User: The target is uL24, a protein of the large ribosomal subunit from Acidithiobacillus ferrooxidans.

Target sequence: MLKVRKDDEVVVLAGKDKGKRGKVLKVLREDSRVLVEKVNMIKRHVRPDRMGKAGGIVEKEAPIHVSNVAIFNAATGGGDRIGYKVLEDGQKVRVFKSNGEVIGRR

Starting minibinder, 85 residues: ESYYEDYDDEELAEIAELLLEAVYERAQKYLGDPEIRAKAEEAARALEEMKDPKRRREMAREYLRIATRLSDELGELIEALEDAQ

Co-folded model of the target and the binder:
Amino acid sequence: MLKVRKDDEVVVLAGKDKGKRGKVLKVLREDSRVLVEKVNMIKRHVRPDRMGKAGGIVEKEAPIHVSNVAIFNAATGGGDRIGYKVLEDGQKVRVFKSNGEVIGRR
Amino acid sequence: ESYYEDYDDEELAEIAELLLEAVYERAQKYLGDPEIRAKAEEAARALEEMKDPKRRREMAREYLRIATRLSDELGELIEALEDAQ
Repeated sequence: MLKVRKDDEVVVLAGKDKGKRGKVLKVLREDSRVLVEKVNMIKRHVRPDRMGKAGGIVEKEAPIHVSNVAIFNAATGGGDRIGYKVLEDGQKVRVFKSNGEVIGRR
Repeated sequence: ESYYEDYDDEELAEIAELLLEAVYERAQKYLGDPEIRAKAEEAARALEEMKDPKRRREMAREYLRIATRLSDELGELIEALEDAQ
């Protein structure tokens, strides 16, 4: 089960965009991959269709493996790992492992 | 994989290359583990082979499969090492 969710801010740990921050656009759960905004850009070849859509070459985010991103912790200024804790009301929430603070609430 | 169903060979090769480069780079800090070291060497070998444009294009799906396997395997090994700390 992947711990990273859509809309998380992540830091790229390896590859051509190492150190870059971006928002998770989509989680590909069966493949352990995510799409991160403006990260891993590749050129896609899109063919014209009969409904008037022009074809051509566009840039799209290619999937990046979840092991190569880390949740961004603004308090530390860097990537972090995801843990869990149970709040006093019984809710299980994600926390930054480095400081125990809650991830992405509101 | 169904996500890549409509990708052409050049697109697949580019994805494979990105994954292999990330495997190699991520493995560098864990080279004391012989299994991780072997995966870094496998990624490096695949990347070297991909310098030949014909091989890159014709073997794109195979390199993507190798890249995917190495990414999954390395990710599990790193997770286990970091959880033990």

What is the site like?

Advisor: It spans strands and loops, mixing lysines and arginines with polar and hydrophobic patches. The binder meets it with its opening loop, helix 1 and helix 3. All structures and outcomes here come from computation, not measurement. Each round makes one mutation in the baseline, the best binder so far.

User: What does alanine in place of Asp72, in helix 3, do?

Advisor: It makes a poorer predicted binder. Asp72 hydrogen-bonds to the target's His65, which alanine hardly reaches. New contacts from binder Leu19 and Ser71 apparently cannot make up for that bond.

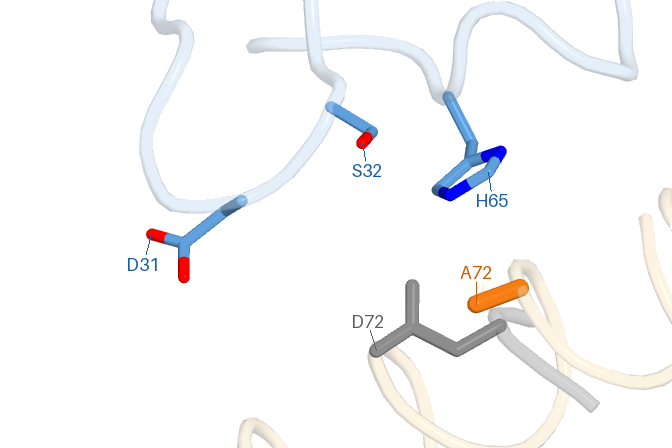
Alanine (orange) in place of Asp72 (gray), with the target's Asp31, Ser32 and His65 in blue. The close-ups each come from a single predicted structure, whose polar contacts are dashed; some don't hold up in repeat predictions, and the text doesn't count them.

User: And glutamine in place of Glu11, in helix 1?

Advisor: That design is predicted to bind more weakly. Glu11 lies against target Arg44, forms a salt bridge with it and hydrogen-bonds to target His45. Glutamine only grazes them. It is similar in size but neutral, which suggests that the charge holds this contact together.

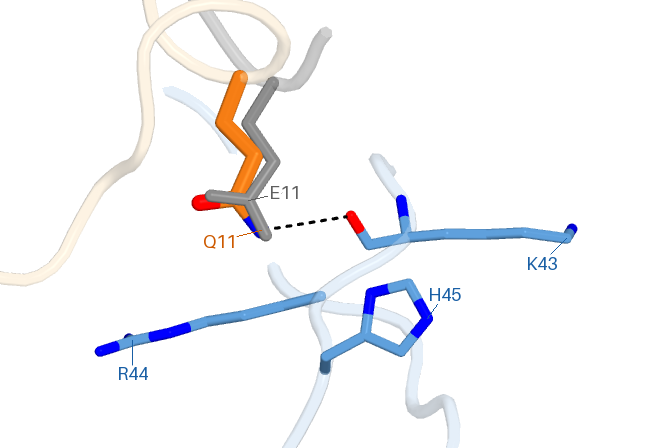
Glutamine in place of Glu11, with target Lys43, Arg44 and His45.

User: What about aspartate in place of Ala22, in the same helix?

Advisor: It is far inferior by the score. Ala22 lightly touches the target's Ala14 and Asn68, and with aspartate the binder has no reliable modelled placement. A larger, charged group may not fit there.

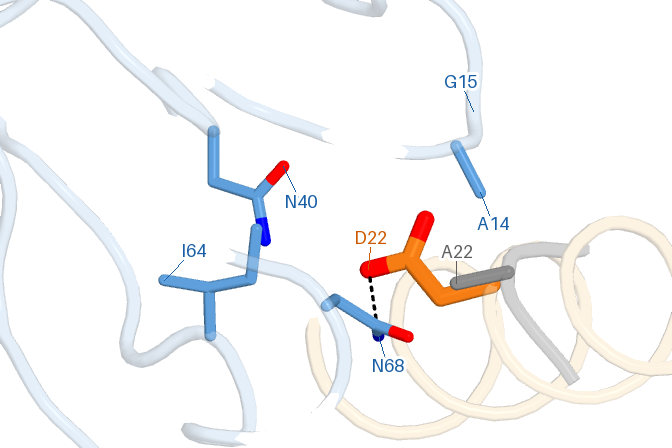
Aspartate in place of Ala22, with target Ala14, Gly15, Asn40, Ile64 and Asn68.

User: How does aspartate in place of Gly75, in helix 3, fare?

Advisor: Predicted binding is much weaker. Gly75 just brushes target Ser67, and the mutant yields no dependable complex. Having no side chain probably lets the helix approach closely.

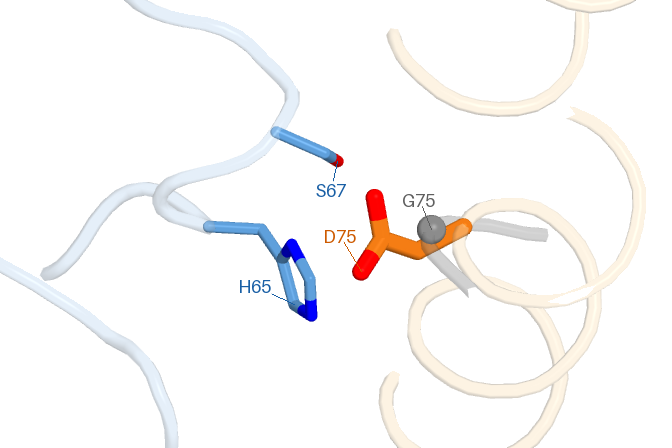
Aspartate in place of Gly75, with target His65 and Ser67.

User: And arginine in place of Leu18, in helix 1?

Advisor: This design is predicted to bind more tightly and becomes the baseline. Leucine rests against the target's Lys16 and Asn40, whereas arginine hydrogen-bonds to that asparagine and to the backbone of target Met41. Its long side chain offers donors that leucine lacks, which may explain the gain.

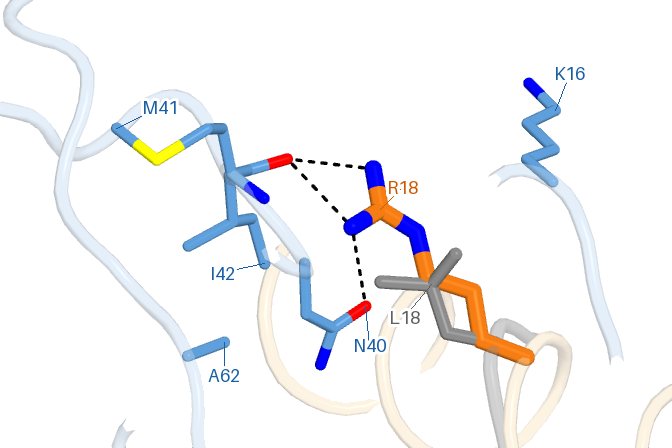
Arginine in place of Leu18, with target Lys16, Asn40 and Met41.

User: What comes of tryptophan in place of Asp6, in the opening loop?

Advisor: The result is inferior by the score. The backbone hydrogen bond to target Arg44 survives, but the aspartate's salt bridge goes, and binder Tyr7 and Glu11 no longer lie against that arginine. A bulky ring seems a poor exchange for the charge.

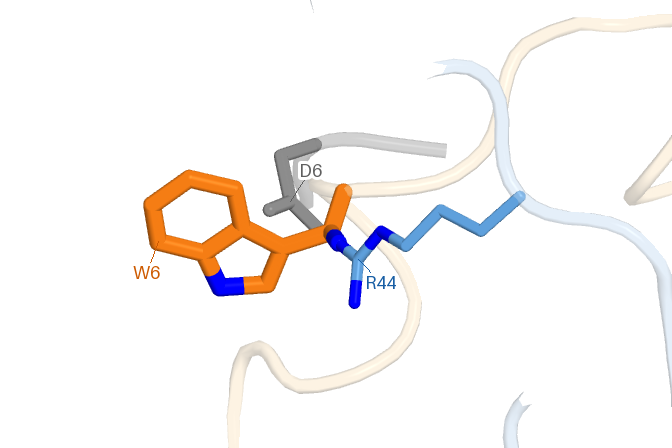
Tryptophan in place of Asp6, with target Arg44.

User: How about asparagine in place of Ser71, in helix 3?

Advisor: It gives a far poorer predicted binder. Serine nestles against target His65, while the asparagine version cannot be placed with confidence. Both are polar, so the extra bulk is the likelier problem.

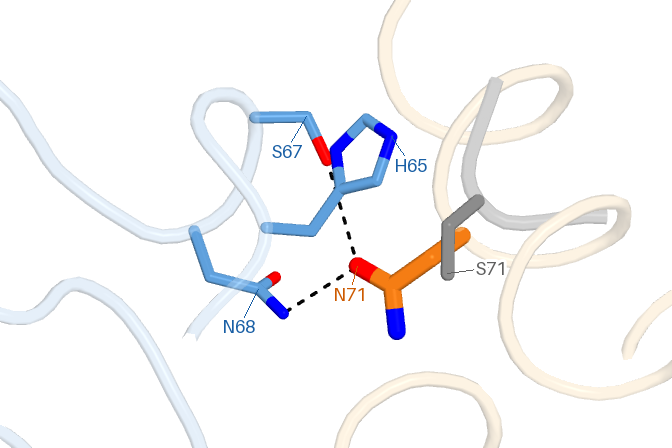
Asparagine in place of Ser71, with target His65, Ser67 and Asn68.

User: What does glutamate in place of Arg26, in helix 1, do?

Advisor: The design is predicted to bind far more weakly. Arg26 stretches along the target's Leu13 and Ala14 and hydrogen-bonds to the backbone of its Ser67. Glutamate is shorter and cannot donate that bond, a plausible cause, though there is no trustworthy mutant complex to inspect.

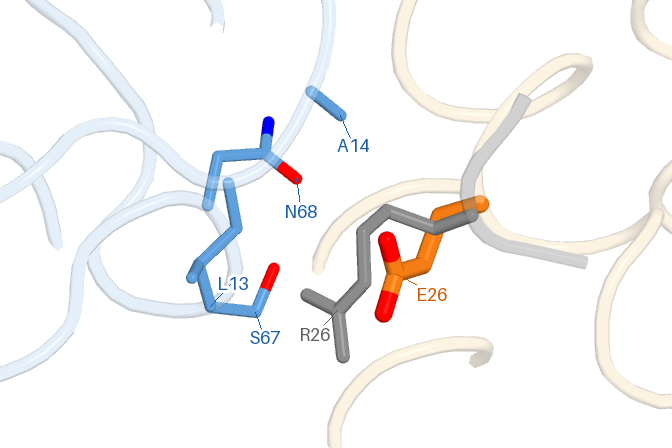
Glutamate in place of Arg26, with target Leu13, Ala14, Ser67 and Asn68.

User: And phenylalanine in place of Tyr7, in the opening loop?

Advisor: The two are about level by the score, so the baseline keeps tyrosine. Either ring leans on target Arg44, suggesting that the hydroxyl adds little.

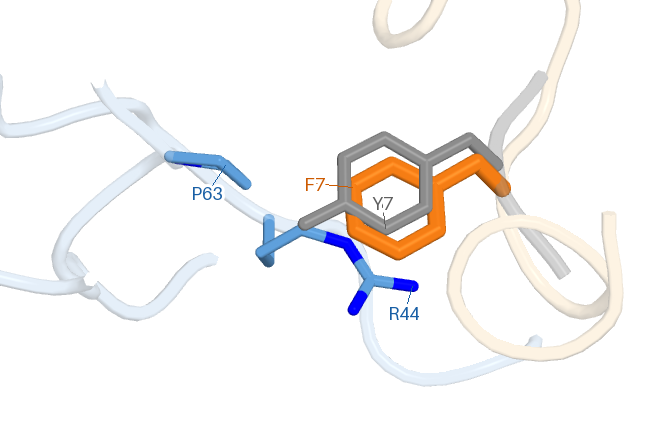
Phenylalanine in place of Tyr7, with target Arg44 and Pro63.

User: What happens with serine in place of Glu11?

Advisor: Predicted binding weakens. Serine hydrogen-bonds to the backbone of target Lys43, but gives up the packing and salt bridge with target Arg44 and the bond to target His45. Like the glutamine round, this points to a need for negative charge.

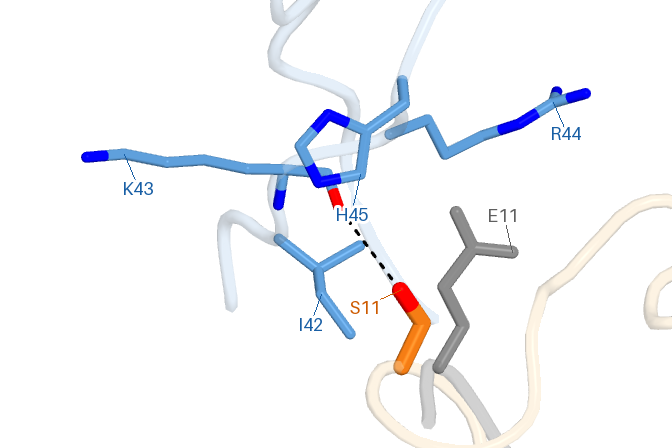
Serine in place of Glu11, with target Ile42, Lys43, Arg44 and His45.

User: And isoleucine in place of Glu25, in helix 1?

Advisor: That is a poorer predicted binder. Isoleucine still touches target Ala14, but loses the hydrogen bond to the target's Gly15 backbone and the salt bridge to its Lys18. Binder Asp6 also loses its salt bridge. Added packing by binder Tyr3 and Arg26 does not appear to compensate.

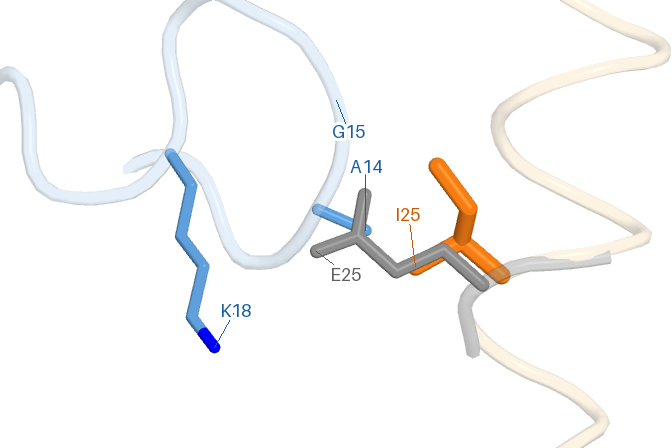
Isoleucine in place of Glu25, with target Ala14, Gly15 and Lys18.

User: How does glutamate in place of Asp72 compare?

Advisor: By the score, it is inferior. Glutamate keeps the hydrogen bond to target His65 and also presses against it, while binder Tyr3 and Ser71 gain contacts. The contacts do not explain this result.

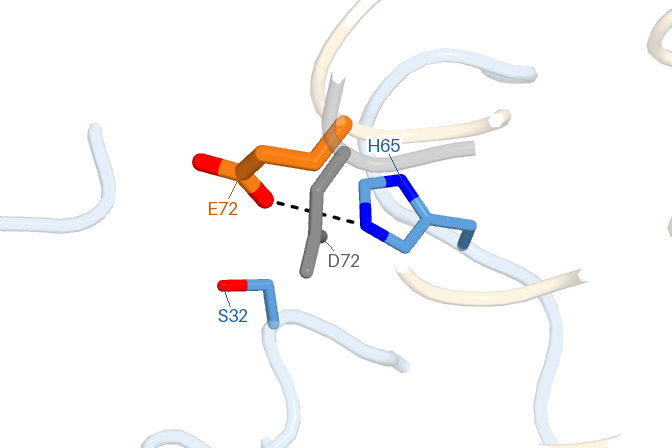
Glutamate in place of Asp72, with target Ser32 and His65.

User: And valine in place of Asp72?

Advisor: Binding is expected to be much weaker. Valine's side chain cannot hydrogen-bond to target His65, and no convincing arrangement emerges. Alanine lacks that bond too but costs less, so valine's branched shape, which suits helices poorly, may add to the harm.

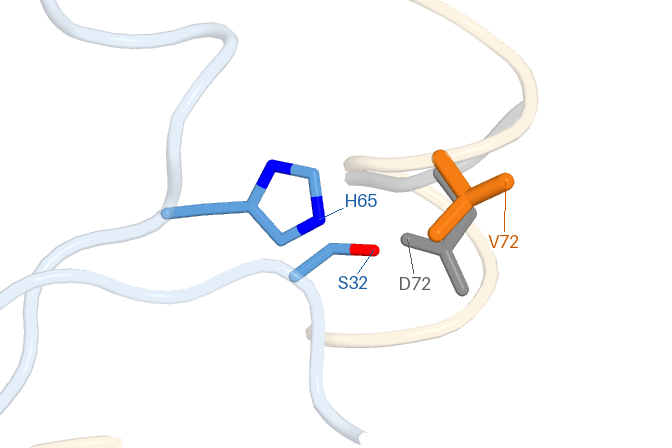
Valine in place of Asp72, with target Ser32 and His65.

User: What about aspartate in place of Leu19, in helix 1?

Advisor: It is superior by the score and joins Arg18 in the baseline. Leucine only skims the target's Arg33, His65 and Asn68. Aspartate forms a salt bridge with that arginine and a hydrogen bond to the histidine's backbone, so it seems to engage polar partners that leucine cannot.

Elsewhere, binder Tyr3 gains packing against target Lys26 and Leu35, and binder Tyr4 moves its hydrogen bond from target Arg33 to Asp31. Binder Ile15 loses contact with target Ile42, and binder Glu82 loses its salt bridge to target Arg81.

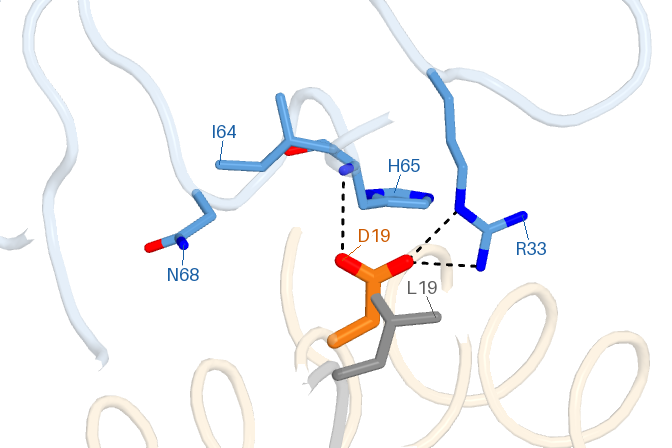
Aspartate in place of Leu19, with target Arg33, Ile64, His65 and Asn68.

User: What does serine in place of Ile15, in helix 1, do?

Advisor: It makes a much poorer predicted binder. Isoleucine covers the target's Ala62 and Pro63, while serine hydrogen-bonds to the proline's backbone. The binder's opening loop shifts its contacts, its Arg18 loses the bond to target Met41, and its Ala22 comes off target Asn68. Hydrophobic bulk here probably helps seat the helix.

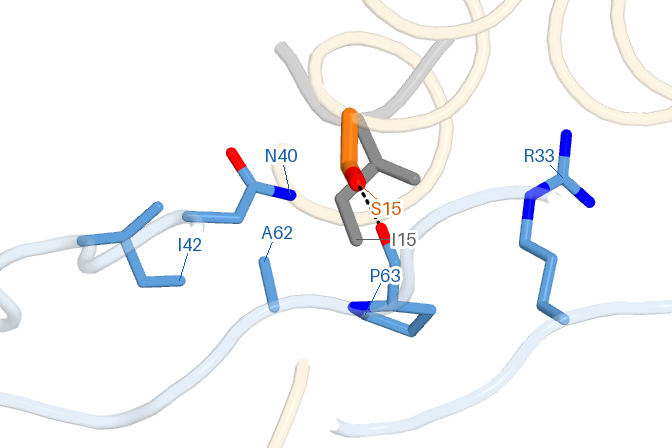
Serine in place of Ile15, with target Ile42, Ala62 and Pro63.

User: And leucine in place of Arg18?

Advisor: Predicted binding is about unchanged, and arginine stays. Leucine gives up the hydrogen bonds to target Asn40 and Met41, but rests against target Lys16 and removes a like charge beside it. Binder Glu79 also gains a salt bridge to target Arg81. These effects may cancel, and arginine's earlier advantage is no longer evident with Asp19 present in the binder.

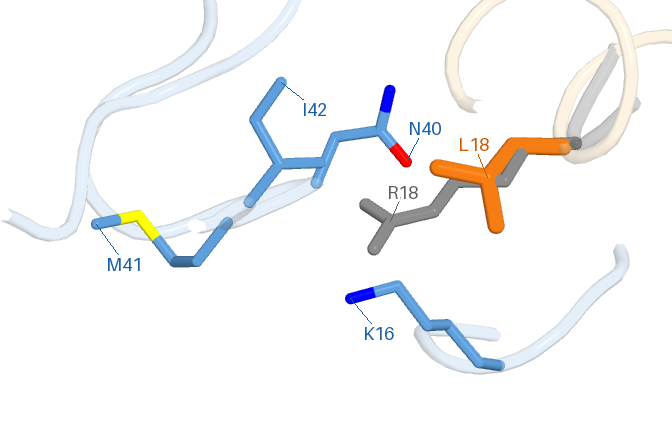
Leucine in place of Arg18, with target Lys16, Asn40, Met41 and Ile42.

User: Which design is best overall?

Advisor: The one with arginine in place of Leu18 and aspartate in place of Leu19. It is a far better predicted binder than the start, and its interface is modelled with confidence.

Final sequence: ESYYEDYDDEELAEIAERDLEAVYERAQKYLGDPEIRAKAEEAARALEEMKDPKRRREMAREYLRIATRLSDELGELIEALEDAQ

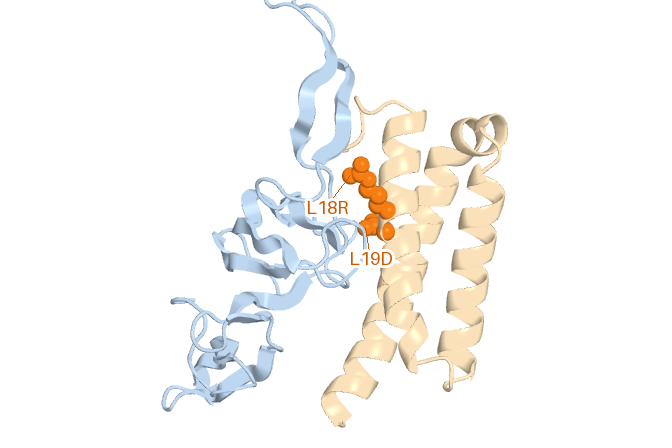
The final complex, with the target pale blue, the binder pale orange and the binder's Arg18 and Asp19 side chains as orange spheres.

User: What does this target want from a binder?

Advisor: The predictions favor acidic side chains facing the target's basic ones: binder Asp6 and Glu11 at target Arg44, binder Asp19 at target Arg33, and binder Glu25 at target Lys18. At binder position 72, facing target His65, they prefer aspartate even to glutamate.

They also favor a hydrophobic Ile15 over the target's Ala62 and Pro63, and a long hydrogen-bond donor, Arg26, reaching the target's Ser67 backbone. The binder's Ala22, Ser71 and Gly75 appear best kept small, although each has only one replacement to judge by. Binder position 7 accepts tyrosine or phenylalanine, and position 18 accepts arginine or leucine once Asp19 is present.

The predictions argue against removing the binder's charges at 6, 11 or 25, and more strongly against serine at 15, asparagine at 71 or valine at 72. Nor do they favor negative charge everywhere: an acid helps at 19, where it finds a partner, but sharply weakens predicted binding at 22, 26 and 75.